The target is putative LOC100869493 from Apis florea: MPYVLVRESYVQGSCTVDGLPLNEFRVLAEKSTSIPEYRDEKNRRVEFSTPTFNVLNALEQMGYKVVTSGAFVTGHNKFDQREFVWTLHRSSNEMECQ

The starting antibody Fv, numbered sequentially along each chain: VH: EVKLVESGGGLVQPGGSLRLACATSGFTFEDYAMSWVRQPPGKALEWLGFIRGKKKNYTTEYSASVKGRFTISRDNSQSSLYLQMNTLRAEDSATYYCARDMLLDEGAFDYWGQGTLVTVSA VL: DIVMTQSPSSLAVSAGEKVTMNCKSSQSLLNEDRDMNALAWYQQKPGQSPKLLIYWADVRDSGVPDRFTGSGSGTDFALTISSVQAEDLAVYYCKQWLDLNTFGGGTKLEIK

Backbone model:
């Protein structure tokens, strides 16, 4: 069952995708029309500098649906760091279960 | 949909020159490294060289077998890849493929053209 | 230069059988920055262009059937087909991309 997390950090101006199957990295890059700024294939993490909605729309075209979202404040002191997180899931009939 | 189409193959005499083209569509061409690969009839695949994408300033590398005789170039405005082959020899006879590198410049070729045949008559 | 050696050069099996073919490199293919091996497998059916099956030694490309499994690390790699189908008739090539690109000599798989 592929769950994917999309994180947006305004401090970094970046959009991070976690949990994406490796064989879908290029598909996401193509559909979002963006080259990854950072890739960590071993940990299934990819990072873009494109607006987050491009990544979310691309994931929807790939069959993912947003199932929940949240917002967090992670900064301390006088710097307020906001993170937005979307949890997405793609259903597959026989492929949802291993 | 990603599409690669080679053209420009044909019959050429030894010592001659030939220019192959690879027309591409369905992706942001300038962002991808592109390779040329050949296959003599009944023989194994042989990598010839690549040209890198925009993030790596379109630099080229070649296999030792063709370095100095072949030149890879690209026209990003036409989404086209080229192979200039000079000083052709009988052993250059092969089907020539263009291939797209997966993601940036990292070596797995996920899309291939159907190939164009080059015959160098002895 | 990194040399890639495939074995066997050819083999024939009945449909439904399991096959394993090997690819050896003259030096380690471990990309230390990625902690992954820079090795791909391609399938070339008669009269067709090559098709990517496996990359990073064990990652199946999208749309590749589950019966294809890549394994190995360092200098020793294998492609396994768990239950060979008639449509798997092809030549299989490994290719390294740690230092430029080098294909192996290929393994021809015949059915029956």

All structures and binding effects here are predictions from computer-modelled interfaces, not measurements.

Q: Light-chain Asp35 packs against target Lys42 and forms a salt bridge with it. How is the predicted favourability of binding affected by leucine in place of Asp35?

A: It goes down, so the starting design remains the current lead. No reliable pose emerges, but leucine cannot pair with lysine's charge, which probably explains the loss.

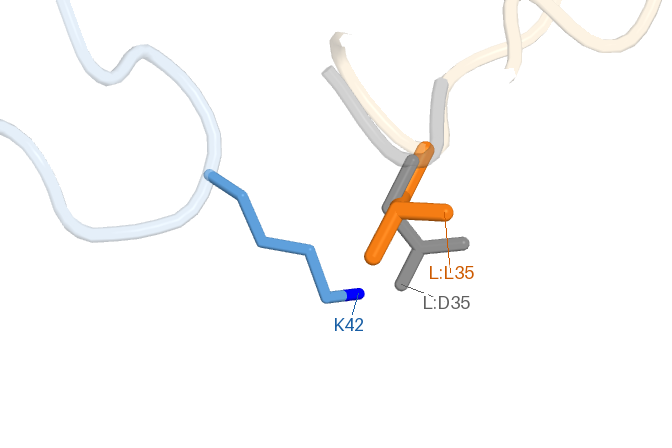
Leucine in place of light-chain Asp35 by target Lys42, with the old side chain gray, the new orange and target residues blue. Each close-up shows one of several predicted models, with close polar atoms joined by dashes; the text counts only contacts that most of the models share.

Q: Heavy-chain Met102 rests against target Arg26. What does tyrosine in place of Met102 do to predicted affinity?

A: It leaves it about the same, and the current lead stands. Tyrosine also rests on Arg26, apparently doing the same job, while light-chain Arg60 loses its backbone hydrogen bond to target Asn23.

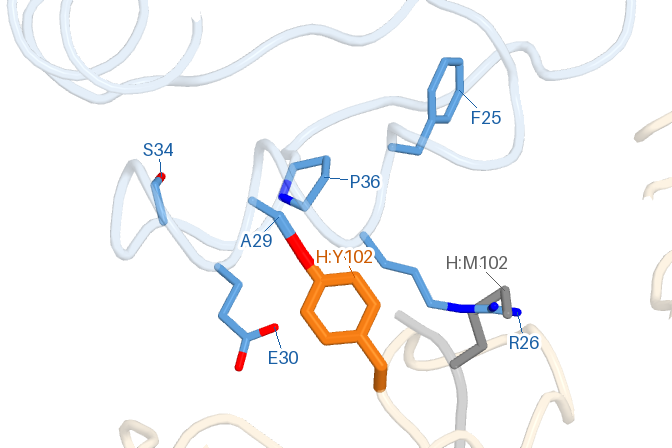
Tyrosine in place of heavy-chain Met102, with target Arg26, Glu30 and their neighbours.

Q: Take glutamine in place of heavy-chain Arg100, proline in place of heavy-chain Leu104, phenylalanine in place of light-chain Tyr55 and proline in place of light-chain Asp61. The old residues respectively pair with target Glu30, pack on Ile35, hydrogen-bond to Leu22's backbone and pair with Arg26. Does predicted affinity go up or down?

A: Far down, with no dependable pose. Removing two salt bridges could explain this, as could prolines constraining the loops, but no single change can be blamed.

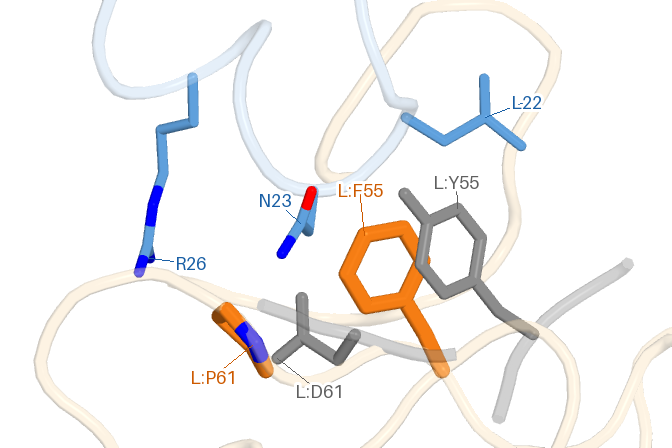
Phenylalanine and proline in place of light-chain Tyr55 and Asp61, with target Leu22, Asn23 and Arg26.

Q: Consider aspartate in place of heavy-chain Glu106, with serine, valine and leucine in place of light-chain Arg34, Tyr55 and Val59. Glu106 pairs with target Arg39, Arg34 pairs with Glu41 and hydrogen-bonds to Arg39's backbone, and the other two contact Leu22. How is the computed favourability of binding affected?

A: It falls, and the pose is uncertain. Serine has neither arginine's reach nor its charge, one plausible cause among several.

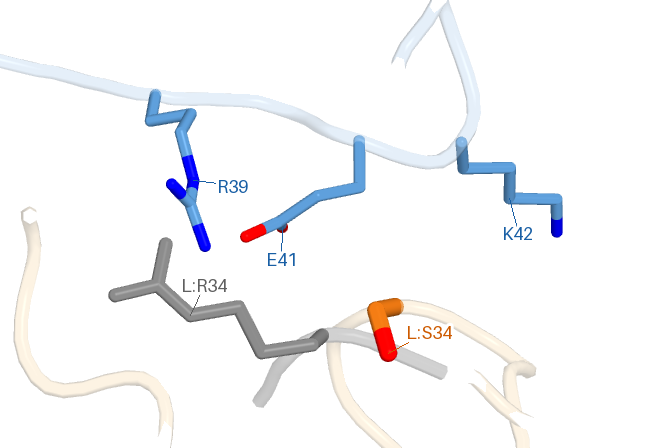
Serine in place of light-chain Arg34, with target Arg39, Glu41 and Lys42.

Q: Light-chain Asp61 forms a salt bridge with target Arg26. What does alanine in place of Asp61 do to expected affinity?

A: It reduces it, leaving no trustworthy pose. Since this change comes alone, it suggests that the charge pair matters.

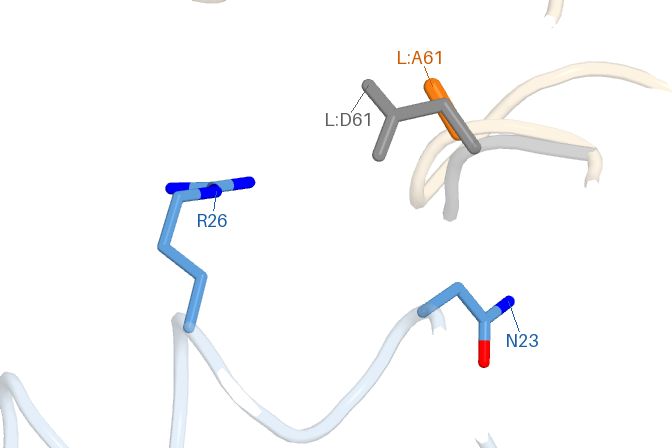
Alanine in place of light-chain Asp61, with target Asn23 and Arg26.

Q: Now put glycine, arginine and histidine in place of heavy-chain Asp31, Tyr32 and Arg100, and tyrosine in place of light-chain Asp35. Asp31 packs on target Ile35, Tyr32 grazes Glu30, and the other two pair with Glu30 and Lys42. Which way does modelled affinity move?

A: Sharply down, with no convincing pose. Two salt bridges probably go, and the new arginine does not seem to compensate.

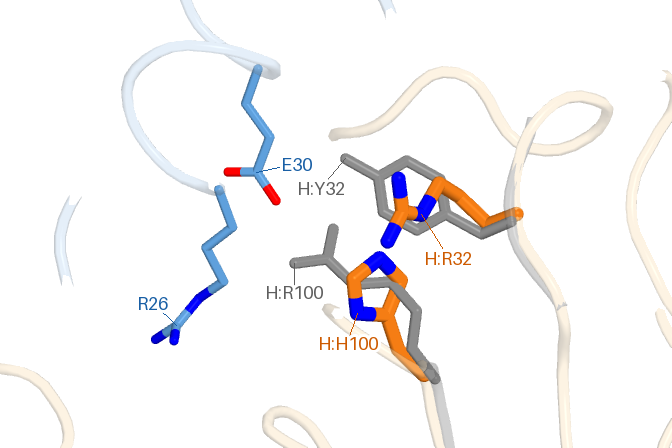
Arginine and histidine in place of heavy-chain Tyr32 and Arg100, laid onto the earlier pose by target Arg26 and Glu30.

Q: Try lysine, glutamine and tryptophan in place of heavy-chain Tyr32, Leu104 and Glu106, plus tryptophan in place of light-chain Asp61. The old residues touch target Glu30 (lightly), Ile35, Arg39 and Arg26, respectively. What happens to the predicted favourability of binding?

A: It drops steeply, and no pose is dependable. Bulky neutral rings replace two acids that paired with target arginines, a likely part of the cost.

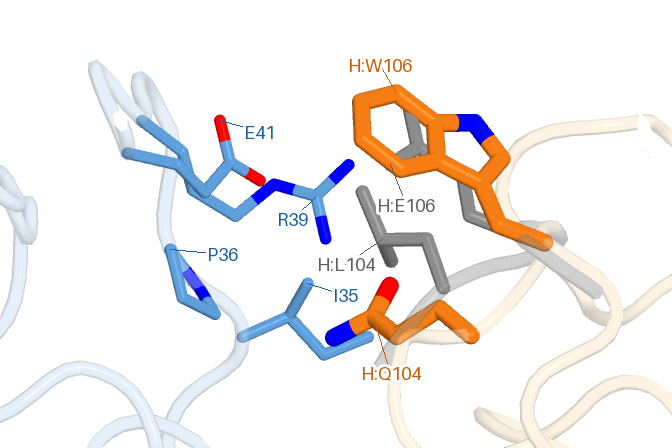
Tryptophan and glutamine in place of heavy-chain Glu106 and Leu104, laid onto the earlier pose by target Ile35, Pro36, Arg39 and Glu41.

Q: Light-chain Ser62 just brushes target Asn23. What does leucine in place of Ser62 do to predicted affinity?

A: It raises it, and this design becomes the current lead. Leucine packs against Asn23, probably covering helix surface that serine is too short to reach.

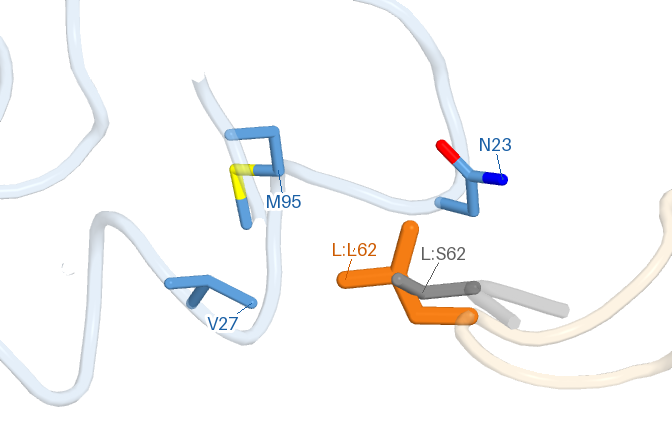
Leucine in place of light-chain Ser62, with target Asn23, Val27 and Met95.

Q: Take tyrosine in place of heavy-chain Arg100, with glutamate, arginine and tyrosine in place of light-chain Asp35, Trp56 and Leu62. The old residues respectively pair with target Glu30 and Lys42, skim Glu41 and pack on Asn23. Is expected affinity pushed up or down?

A: Far down, without a reliable pose. Glutamate keeps Asp35's charge, so suspicion falls more on the other changes, though none is tested alone.

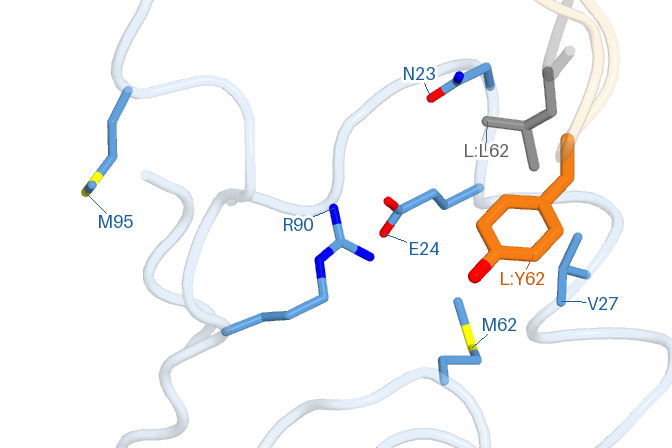
Tyrosine in place of light-chain Leu62, with target Asn23, Glu24, Val27 and nearby residues.

Q: Heavy-chain Met102 still lies against target Arg26. How is the modelled favourability of binding affected by aspartate in place of Met102?

A: Hardly at all, so the current lead stays. Aspartate finds no lasting partner, and backbone hydrogen bonds to target Arg39 and Asn23 disappear elsewhere. Methionine's packing seems dispensable.

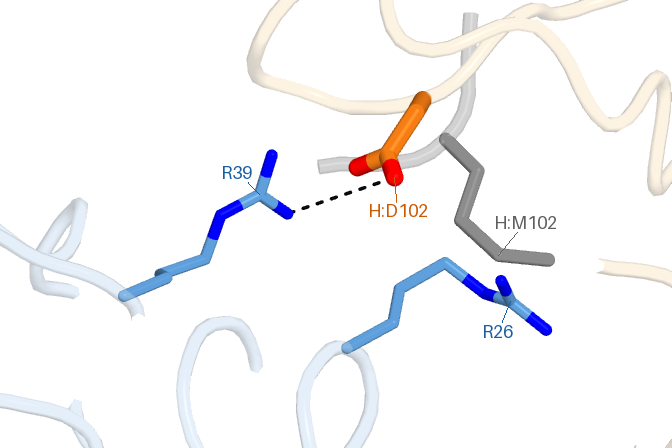
Aspartate in place of heavy-chain Met102, with target Arg26 and Arg39.

Q: Consider serine and aspartate in place of heavy-chain Arg100 and Leu103, with isoleucine and leucine in place of light-chain Asp35 and Tyr55. Arg100 and Asp35 pair with target Glu30 and Lys42, Leu103 packs on Phe25, Arg26 and Arg39, and Tyr55 hydrogen-bonds to the Leu22 and Asn23 backbone. What does this do to computed affinity?

A: It reduces it greatly, and the pose is unresolved. Giving up two charge pairs while putting an acid beside Phe25 may be responsible.

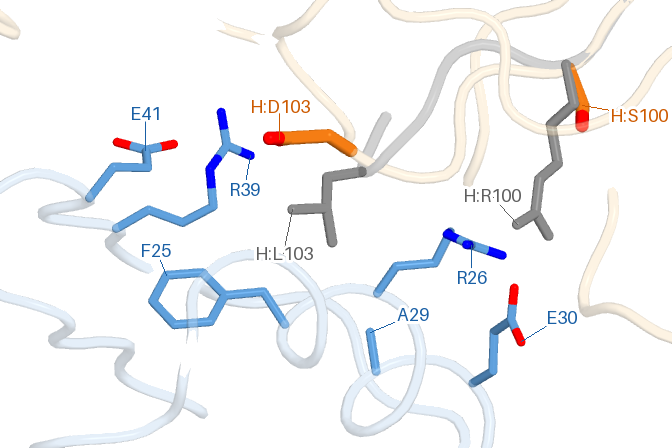
Aspartate and serine in place of heavy-chain Leu103 and Arg100, laid onto the earlier pose by target Phe25, Arg26, Glu30 and Arg39.

Q: Light-chain Tyr55, a framework residue, makes those backbone hydrogen bonds and packs on target Asn23. Does phenylalanine in place of Tyr55, on its own, push predicted affinity up or down?

A: Up, and this becomes the current lead. The ring packs on target Leu22 and Asn23, and light-chain Trp56 settles against target Glu41. The hydroxyl's bonds may not repay the cost of taking it out of water. Notice that this same change was part of the third trial's losing group.

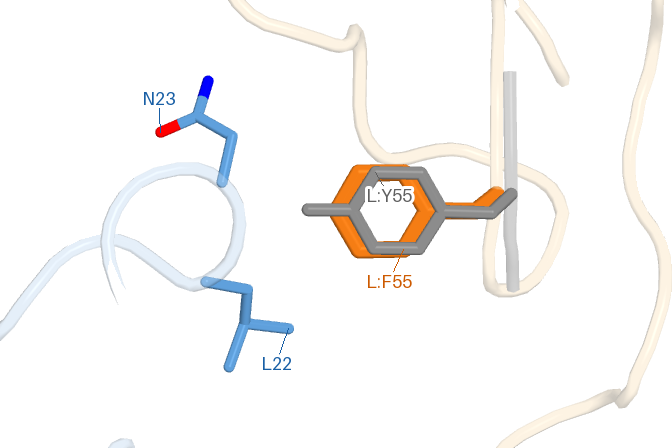
Phenylalanine in place of light-chain Tyr55, with target Leu22 and Asn23.

Q: On the heavy chain, put proline, aspartate, glycine and alanine in place of Thr28, Met102, Leu103 and Asp110. Thr28 has no stable contact, the others pack on target Arg26, Leu103 also meets Phe25, and Asp110 also pairs with Arg26. How is the predicted favourability of binding affected?

A: It goes up, and all four changes enter the current lead. Asp102 now pairs with target Arg39, Gly103 grazes Ile35, Ala110 packs on Arg26, and Pro28 stays clear. Heavy-chain Tyr32, Leu104 and Tyr111 gain contacts with target Ile35, Arg39 and Glu30, while heavy-chain Glu106 and light-chain Arg34 each lose one with Arg39. Asp102 alone made little difference, so perhaps glycine lets the loop rearrange, but the credit belongs to the group.

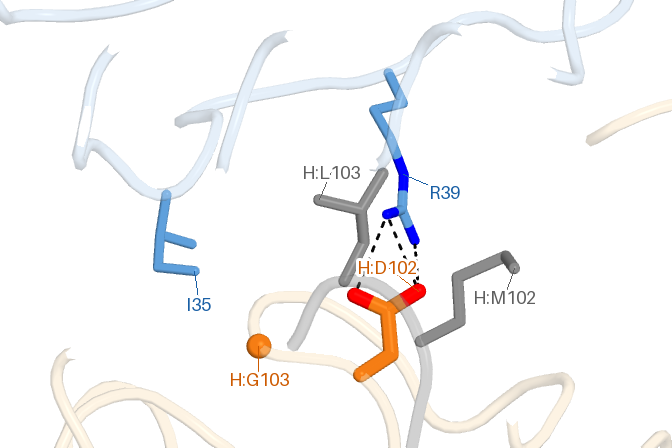
Glycine and aspartate in place of heavy-chain Leu103 and Met102, with the old binder laid onto the new pose by target Ile35 and Arg39.

Q: Heavy-chain Ala108 has no persistent target contact. What does valine in place of Ala108 do to expected affinity?

A: It leaves it much as it was, and the current lead stands. Valine makes no lasting contact either, which probably explains why.

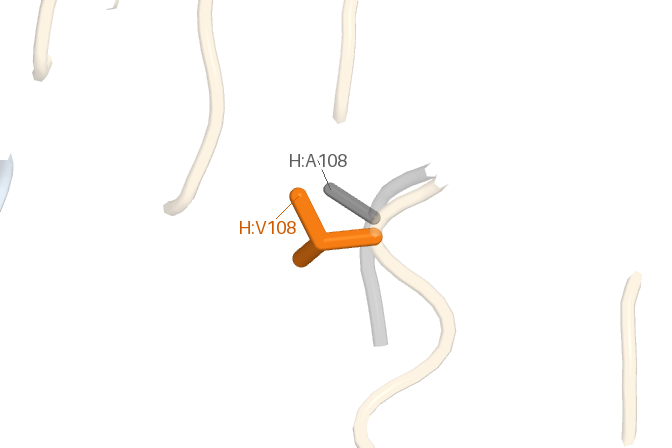
Valine in place of heavy-chain Ala108, with no target residue close enough to draw.

Q: Take proline and tyrosine in place of heavy-chain Asp31 and Arg100, with tyrosine and glutamine in place of light-chain Arg34 and Arg60. The old residues respectively pack on target Ile35, pair with Glu30 and Glu41, and hydrogen-bond through the backbone to Asn23. Does modelled affinity go up or down?

A: Far down. Pro31 and Gln60 keep the old contacts, but Tyr100 has no steady partner and Tyr34 only skims target Arg39, Glu41 and Lys42. The two lost salt bridges are the likeliest cause.

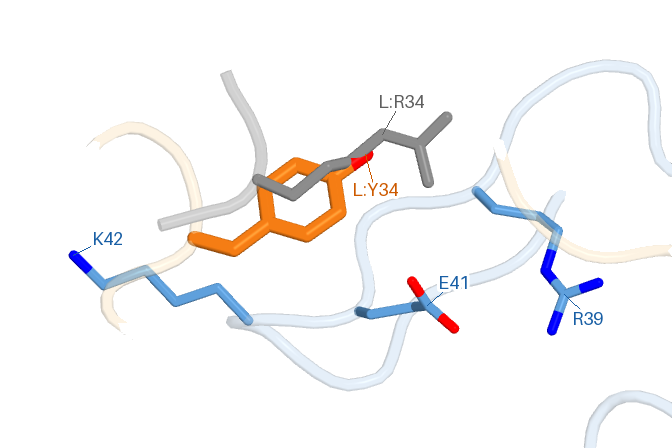
Tyrosine in place of light-chain Arg34, with target Arg39, Glu41 and Lys42.

The best design comes from the thirteenth trial: VH: EVKLVESGGGLVQPGGSLRLACATSGFPFEDYAMSWVRQPPGKALEWLGFIRGKKKNYTTEYSASVKGRFTISRDNSQSSLYLQMNTLRAEDSATYYCARDDGLDEGAFAYWGQGTLVTVSA VL: DIVMTQSPSSLAVSAGEKVTMNCKSSQSLLNEDRDMNALAWYQQKPGQSPKLLIFWADVRDLGVPDRFTGSGSGTDFALTISSVQAEDLAVYYCKQWLDLNTFGGGTKLEIK

It carries heavy-chain Pro28, Asp102, Gly103 and Ala110 with light-chain Phe55 and Leu62. It is predicted to bind far better than the start, with moderate confidence in the interface.

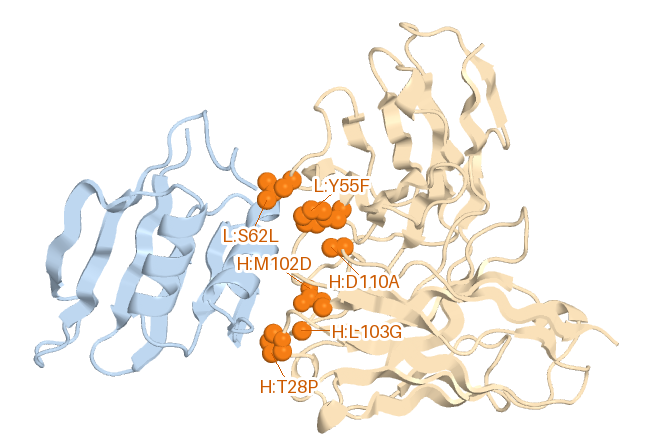
The final complex, target pale blue and binder pale orange, with side chains that differ from the start as orange spheres.

What does this target want? The predictions favor complementary charges, most clearly acids at light-chain 35 and 61 facing target Lys42 and Arg26. They also favor arginines at heavy-chain 100 and light-chain 34 facing target Glu30 and Glu41, though these were only changed in groups. In the best design, heavy-chain Asp102 and Asp105 pair with target Arg39, Lys55 pairs with target Glu37, and Leu104 lies along that strand.

Around target Leu22, Asn23 and Val27, the predictions favor nonpolar packing from phenylalanine at light-chain 55 and leucine at 62. They argue against trading the charge pairs for neutral side chains, although heavy-chain Asp110 proves expendable when its loop changes with it.